Scientist: The target is a GIY-YIG domain-containing protein from Eubacteriales.

Target sequence: MAGCTTLSVRNAMYWVYILHCADHTLYTGSTPRLERRIQEHNQGSGAKYTRGRRPVSLRQAWIVENRSQALRLEAFIKKLTRKEKEYLIDDPQDLLRLAKEKGYDFVIKIGDKSD

Starting minibinder: NPETFEEKIGRKMMAVFKEMGDKMSQAQTRAALKKYSEILRRAEAGEDEAKLDAEFEAFLEEIKAQ

The two are predicted to dock like this:
Amino acid sequence: MAGCTTLSVRNAMYWVYILHCADHTLYTGSTPRLERRIQEHNQGSGAKYTRGRRPVSLRQAWIVENRSQALRLEAFIKKLTRKEKEYLIDDPQDLLRLAKEKGYDFVIKIGDKSD
Amino acid sequence: NPETFEEKIGRKMMAVFKEMGDKMSQAQTRAALKKYSEILRRAEAGEDEAKLDAEFEAFLEEIKAQ
Repeated sequence: MAGCTTLSVRNAMYWVYILHCADHTLYTGSTPRLERRIQEHNQGSGAKYTRGRRPVSLRQAWIVENRSQALRLEAFIKKLTRKEKEYLIDDPQDLLRLAKEKGYDFVIKIGDKSD
Repeated sequence: NPETFEEKIGRKMMAVFKEMGDKMSQAQTRAALKKYSEILRRAEAGEDEAKLDAEFEAFLEEIKAQ
């Protein structure tokens, strides 16, 4: 190879998610394995914040292509007020529009709470 | 750095999401994500990754053909 096709550019599924905690607060995170990460939160091995606020449940999730995008979207969502987060939970397609307006045009799919 | 199985399966799923875009129904998206999770769980349980990869490819072809 001329050294360009082996750049190890990897497309993987990453999730950015919002959890509802037992004290009714919201937790935002990102992970390559949503189902496993929620199990870790509920088992007390997820994050310090959620360990004392179990059980947690998924409110909404979005899918992005890579870790860098996941971290950027996570940071964007973390800056939102509670009311703004509730709005995006109820209307997750609007995150795609808002993200594009803010320069985050990489959100691929709504992860979907309806399973 | 060789691609892990998880990275490969995720890449294939993302390629289908991007190729189909709005043509992929919510039901198809839900089914695809369920299959994706199943394939990864079976790989973690020790099933042959080459067979799992082929099974996932066949599933994705079915989705695209709908």

Colleague: Every structure and outcome here is a computed prediction, with no experiment behind it.

Scientist: Does E7D+M14I+F17V in the binder strengthen predicted binding?

Colleague: No, predicted binding gets far weaker, with no reliable pose. In the starting design, E7 forms a salt bridge with target R10, M14 lies against target M13, V64 and E65, and F17 against target K109. All three replacements have less reach, and isoleucine and valine suit helix 1 less well, so several contacts may suffer together.

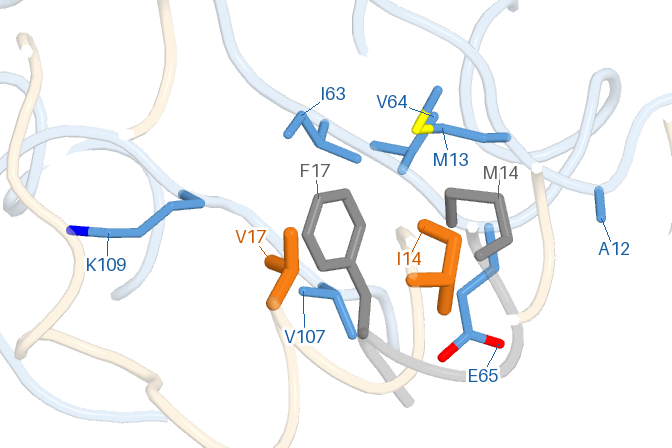
M14I and F17V near target M13, V64, E65 and K109, with old side chains gray, new ones orange and target residues blue. These views use one predicted model apiece and draw its polar contacts as dashes; the description keeps to bonds found in a majority of the models.

Scientist: Is M14F+A27E+A32G+Y36H expected to hold the target more firmly than the starting design does?

Colleague: Yes, far more firmly in the model, and this candidate becomes the parent. F14 gives up target M13, keeps V64 and E65, and adds I63 and V107. Binder H36 rests on target M13 as the tyrosine did, while positions 27 and 32 make no steady contact. Elsewhere, binder T29 gains a hydrogen bond to target K109, and binder E7 reaches target A12. An aromatic ring covering a largely nonpolar patch is a plausible cause, but no edit is isolated.

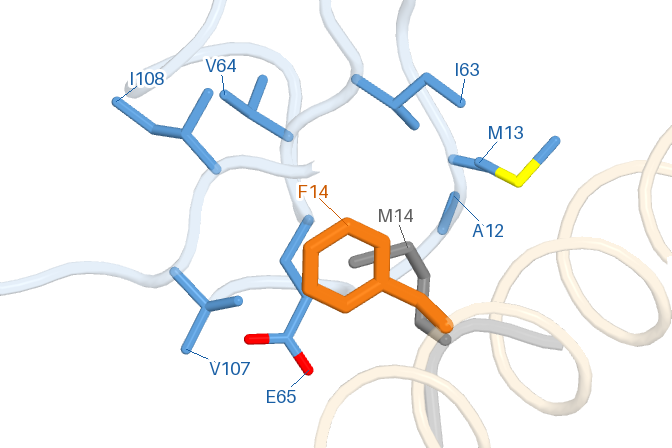
M14F beside target M13, I63, V64, E65 and V107.

Scientist: With G10N+E27A+R30K+L33F, would the modelled complex be more or less stable?

Colleague: Far less stable, with no dependable placement. The parent's L33 nestles against target M13, W15 and I63, and its R30 pairs with target D112. Phenylalanine may crowd that hydrophobic site, and asparagine may not fit where binder G10 skims target A12 and M13.

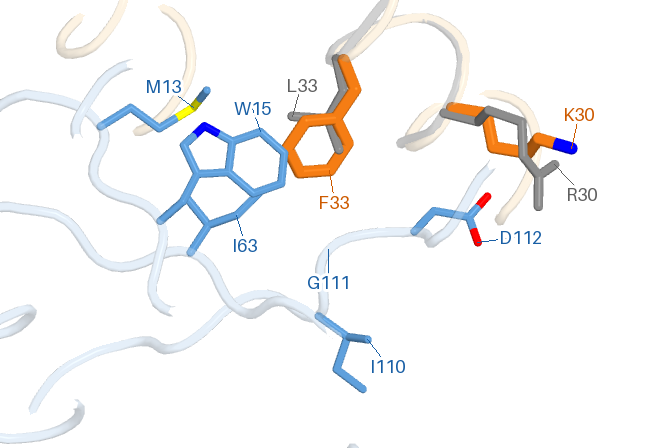
L33F and R30K overlaid on the parent's pose, near target M13, W15, I63 and D112.

Scientist: Is G10N+R11K+K18E predicted to harm or help the complex?

Colleague: To harm it badly, leaving no clear binding mode. Binder K18 forms a salt bridge with target E65 and leans on V107, so glutamate would turn attraction into repulsion. G10N recurs too, and R11K alters the side chain resting on target N11, so the blame may be shared.

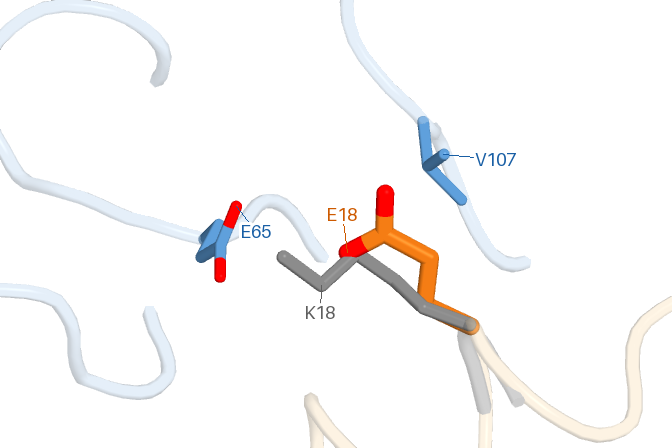
K18E overlaid on the parent's pose, near target E65 and V107.

Scientist: Does G10V+F14P+F17A tighten binding in the prediction?

Colleague: No, it loosens it greatly, and no convincing pose emerges. The binder loses the rings that cover target I63, V64, V107 and K109. Proline probably also disrupts helix 1, and valine adds bulk where glycine sits close to the target.

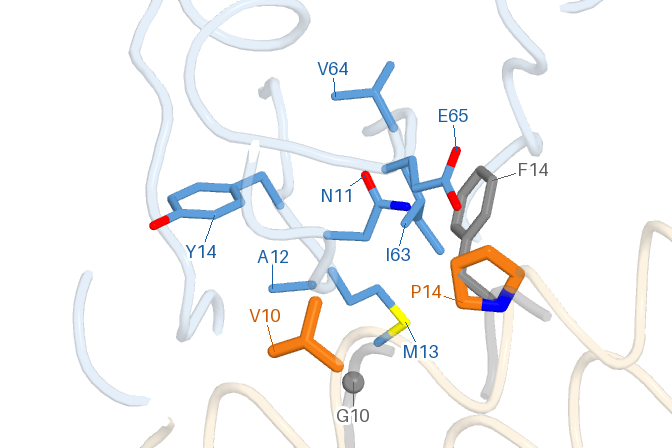
F14P and G10V overlaid on the parent's pose, near target A12, M13, I63 and V64.

Scientist: Would E3K+R11E+F17A+L40K give a firmer predicted grip than the parent's?

Colleague: No, a much weaker one, with the binder's position unresolved. The parent's E3 touches target R10 and its L40 touches target R33, so both new lysines would face arginines and probably be repelled. Alanine also removes the ring lying against target K109.

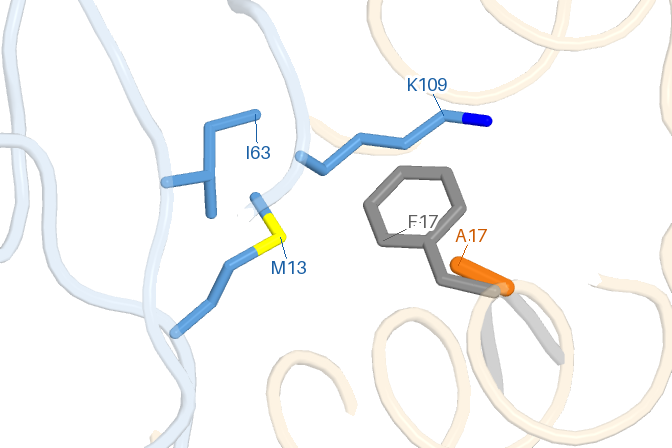
F17A overlaid on the parent's pose, near target M13, I63 and K109.

Scientist: How would E7K+F14L+K18E+L40V affect the complex's computed stability?

Colleague: It drops sharply, and no pose is trustworthy. Two salt bridges would become like-charge pairings: binder position 7 with target R10, and binder position 18 with target E65. The smaller side chains at 14 and 40 may also cover less of the target.

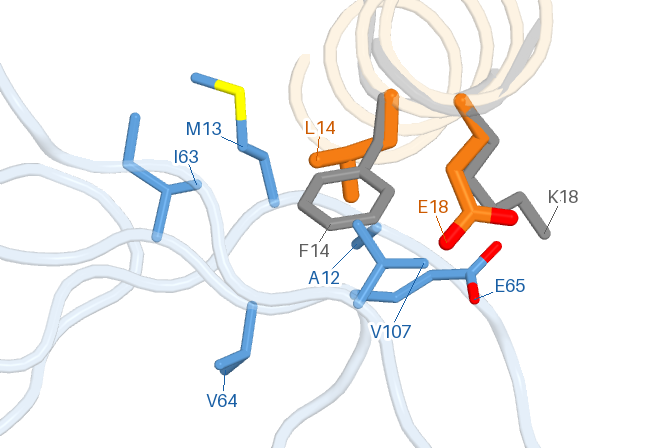
F14L and K18E overlaid on the parent's pose, near target I63, V64, E65 and V107.

Scientist: Is E3L+R11P+R30K+L33V harmful or helpful in the model?

Colleague: Very harmful, though a pose survives. Binder V33 keeps target I63 but loses M13 and W15, suggesting valine is too short. Binder K30 only grazes target D112, without arginine's salt bridge, and binder T29 loses its hydrogen bond to target K109. L3 and P11 still touch target R10 and N11, although proline may strain the helix.

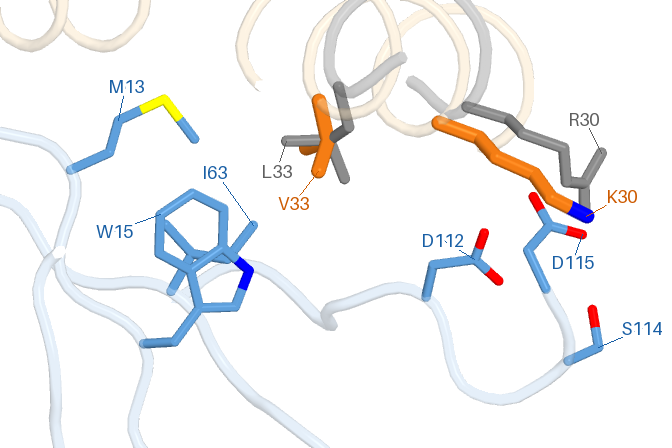
L33V and R30K near target M13, W15, I63 and D112.

Scientist: Does P2S+T4D+F14K strengthen the predicted interaction?

Colleague: No, it becomes far weaker, without a credible pose. Lysine puts a charge where F14 covers target I63, V64 and V107, which nearby E65 may not offset. Binder P2 hydrogen-bonds to target R10 through the backbone, which serine could also do, and T4 hardly meets that arginine, so I suspect F14K most.

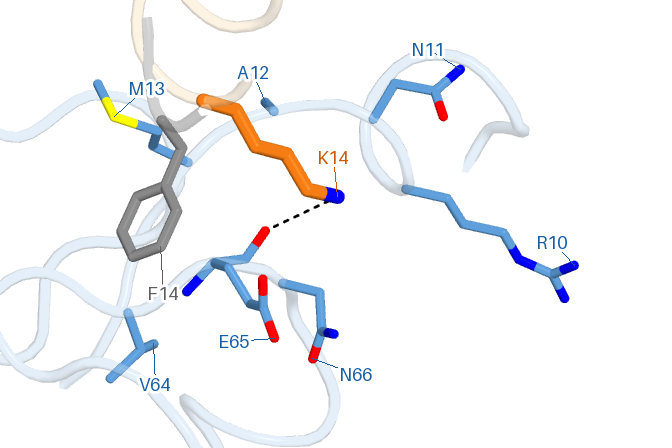
F14K near target M13, V64 and E65.

Scientist: I'm curious whether P2Q+E7M+F14N+F17E holds the target more firmly in the model.

Colleague: No, much less firmly, and the docking is uncertain. Methionine cannot keep binder E7's salt bridge to target R10, and both phenylalanines become polar. Glutamate at 17 could in principle pair with target K109, but any such benefit seems outweighed.

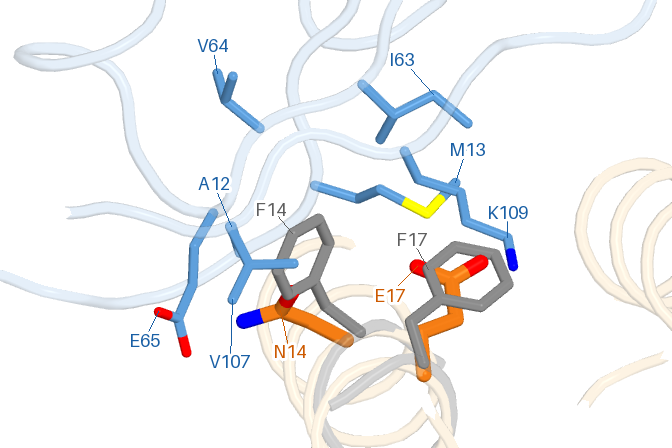
F14N and F17E overlaid on the parent's pose, near target I63, V64, V107 and K109.

Scientist: If E6M+T29Y+R30S+E44W went in, would predicted stability rise or fall?

Colleague: It falls steeply, and the binder docks differently. In the parent, E6 pairs with target R33, E44 with target R33 and R36, R30 with target D112, and T29 with target K109. All those links go. Now M6 meets target E35, S30 meets target Q93, and W44 lies on target I38 and L58. The polar pairs probably help specify the pose.

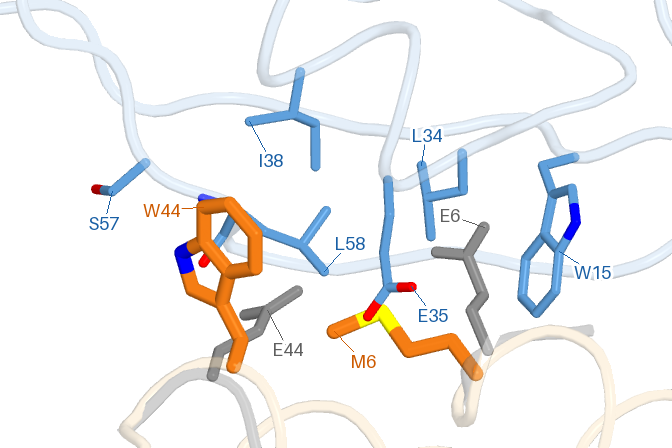
E6M and E44W near target E35, I38 and L58, with the parent overlaid on the new pose.

Scientist: Is R11A+F14Y+S37Q+L40D expected to help or hurt?

Colleague: To hurt considerably, with no settled pose. Tyrosine keeps the ring at 14 but adds a hydroxyl that may be costly to bury. Alanine shortens the side chain touching target N11, and aspartate gives up leucine's nonpolar contact with target R33, though their charges are complementary. Binder S37 only brushes target E35. These effects cannot be separated.

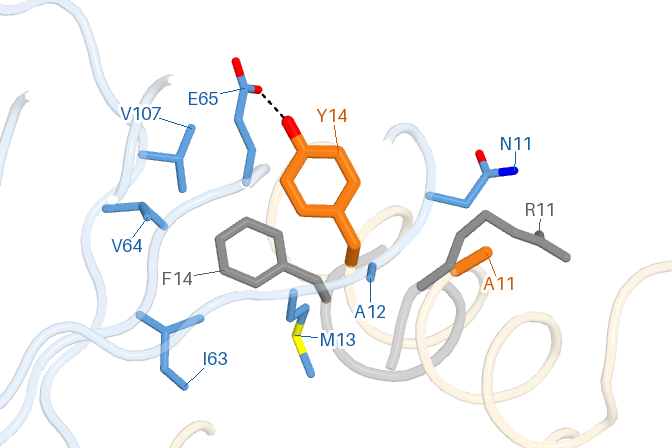
F14Y and R11A near target N11, I63, V64 and V107.

Scientist: Does F14M+T29V+L40M+R41Q improve predicted binding?

Colleague: No, it is much weaker. Binder M14 touches target M13, I63, V64 and E65 but misses V107. Valine at 29 lacks threonine's hydroxyl and loses target K109, Q41 loses the salt bridge to target E35, and M40 scarcely reaches target R33. Each edit looks mild, yet each gives up a contact.

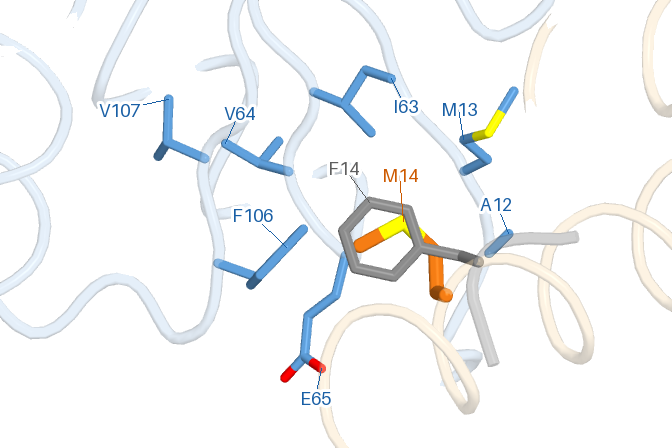
F14M near target M13, I63, V64, E65 and V107.

Scientist: Does Q26K+F59H+E62K leave the target more firmly bound in the prediction?

Colleague: Yes, more firmly, and this candidate is the new parent. Binder K26 just brushes target D112, where glutamine had no steady contact. Positions 59 and 62, in helix 3, have none before or after, and binder R11 loses target N11. Added positive charge might help, but the contacts don't explain the gain.

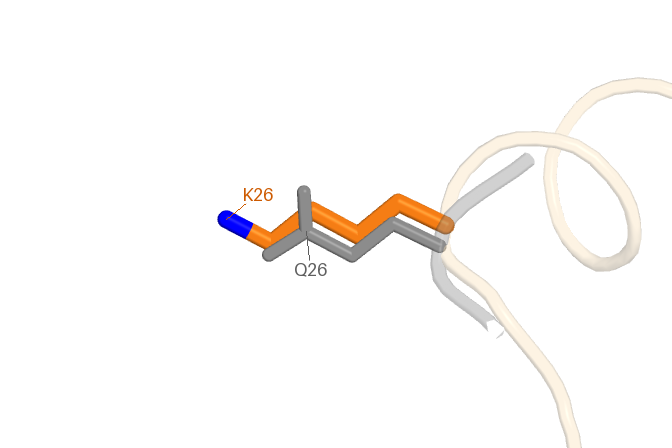
Q26K, with no target residue close enough to be drawn.

Scientist: Would N1H+F14A+E44Q make the modelled complex more or less stable?

Colleague: Much less stable, lacking a reliable pose. Alanine would leave the patch around target I63, V64 and V107 uncovered, and glutamine removes the charge binder E44 offers target R33 and R36. Binder N1 bonds to target R10 through the backbone, so its edit may matter less.

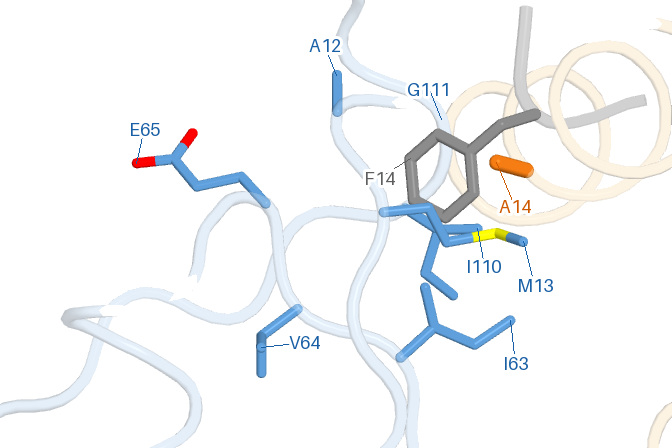
F14A near target M13, I63, V64 and E65.

Scientist: Is F14Y+L40Y+R41K harmful or helpful, by prediction?

Colleague: Strongly harmful, with no well-defined complex. Tyrosine at 40 may be too bulky against target R33, and lysine at 41 may pair less well than arginine with target E35. F14Y again accompanies a large loss, but both times position 40 changes too, so the hydroxyl is only a suspect.

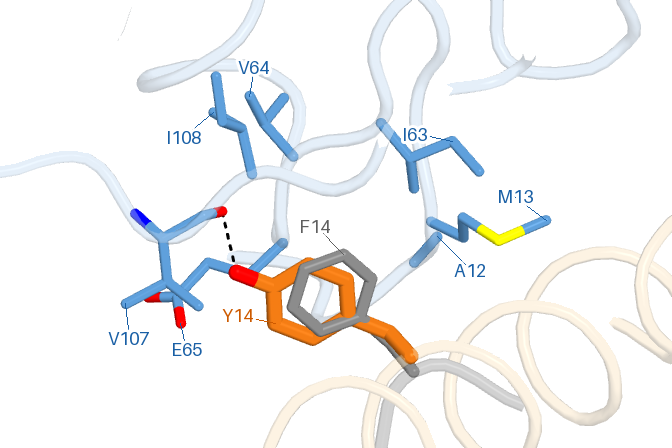
F14Y near target I63, V64, E65 and V107.

Scientist: Does M20E+R30K+L33F+S37I strengthen binding in the model?

Colleague: No, it weakens it greatly, and the binder finds no definite position. In this parent, M20 has no steady target contact, while R30 and S37 merely skim target D112 and E35. That points toward L33F crowding target M13, W15 and I63, though the other edits could disturb the binder's fold.

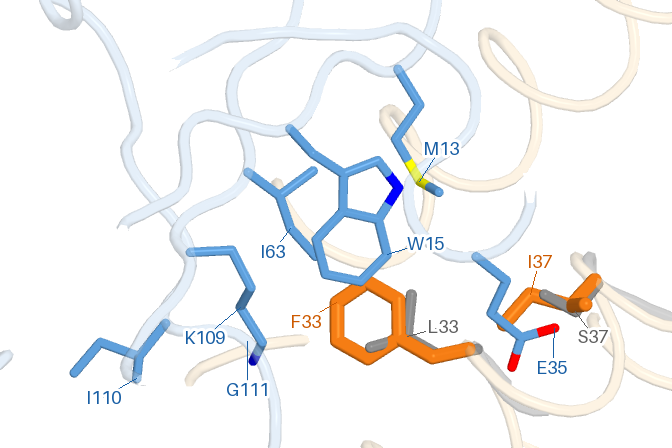
L33F and S37I overlaid on the parent's pose, near target M13, W15, E35 and I63.

Scientist: Is E6D+M24Y+L33Y expected to bind more firmly than the parent?

Colleague: No, far less firmly, and the predicted pose shifts. Binder Y33 keeps target W15 but trades M13 and I63 for L34, E35 and L58. D6 still pairs with target R33 but loses R36, and position 24 moves from grazing target K109 to resting on W62. Binder F14 loses target V107, and binder F17 loses target K109. The larger ring at 33 may displace the binder.

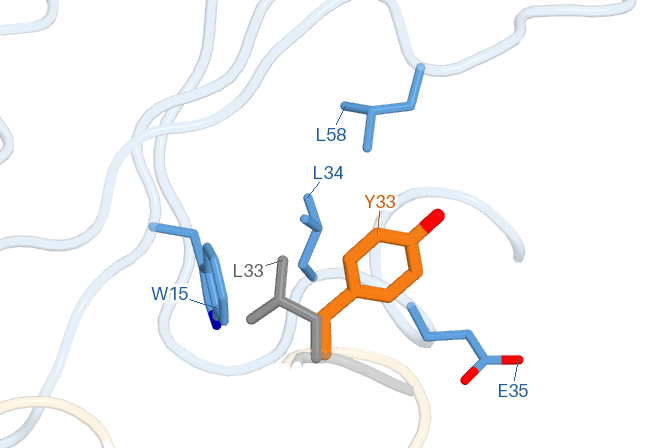
L33Y near target W15, L34, E35 and L58, with the parent overlaid on the new pose.

Scientist: Which design comes out best overall?

Colleague: The one carrying M14F+A27E+A32G+Y36H and Q26K+F59H+E62K. Its modelled interface is confident, and it is predicted to bind far better than the start.

Final sequence: NPETFEEKIGRKMFAVFKEMGDKMSKEQTRAGLKKHSEILRRAEAGEDEAKLDAEFEAHLEKIKAQ

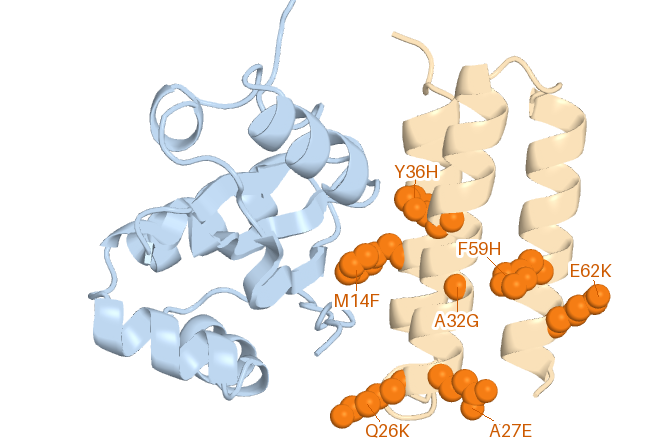
The final complex, with the target pale blue, the binder pale orange and side chains that differ from the start as orange spheres.

Scientist: So what does this target want from a binder?

Colleague: The predictions favor a closely fitted hydrophobic center: binder F14 over target I63, V64 and V107, F17 against target I63 and K109, and L33 against target M13, W15 and I63. Binder M13 and H36 also rest on target M13, and binder L40 on target R33.

Around that, they favor matched charges: binder E7 for target R10, E6 and E44 for target R33 and R36, K18 for target E65, and R41 for target E35. Binder T29 hydrogen-bonds to target K109, and binder N1 and P2 hold target R10 through the backbone.

They disfavor reversing or removing those charges, prolines in helix 1, larger residues at binder position 10, small or polar ones at 14 and 17, and either valine or an aromatic ring at 33. Since every candidate combines edits, each of these preferences remains an inference.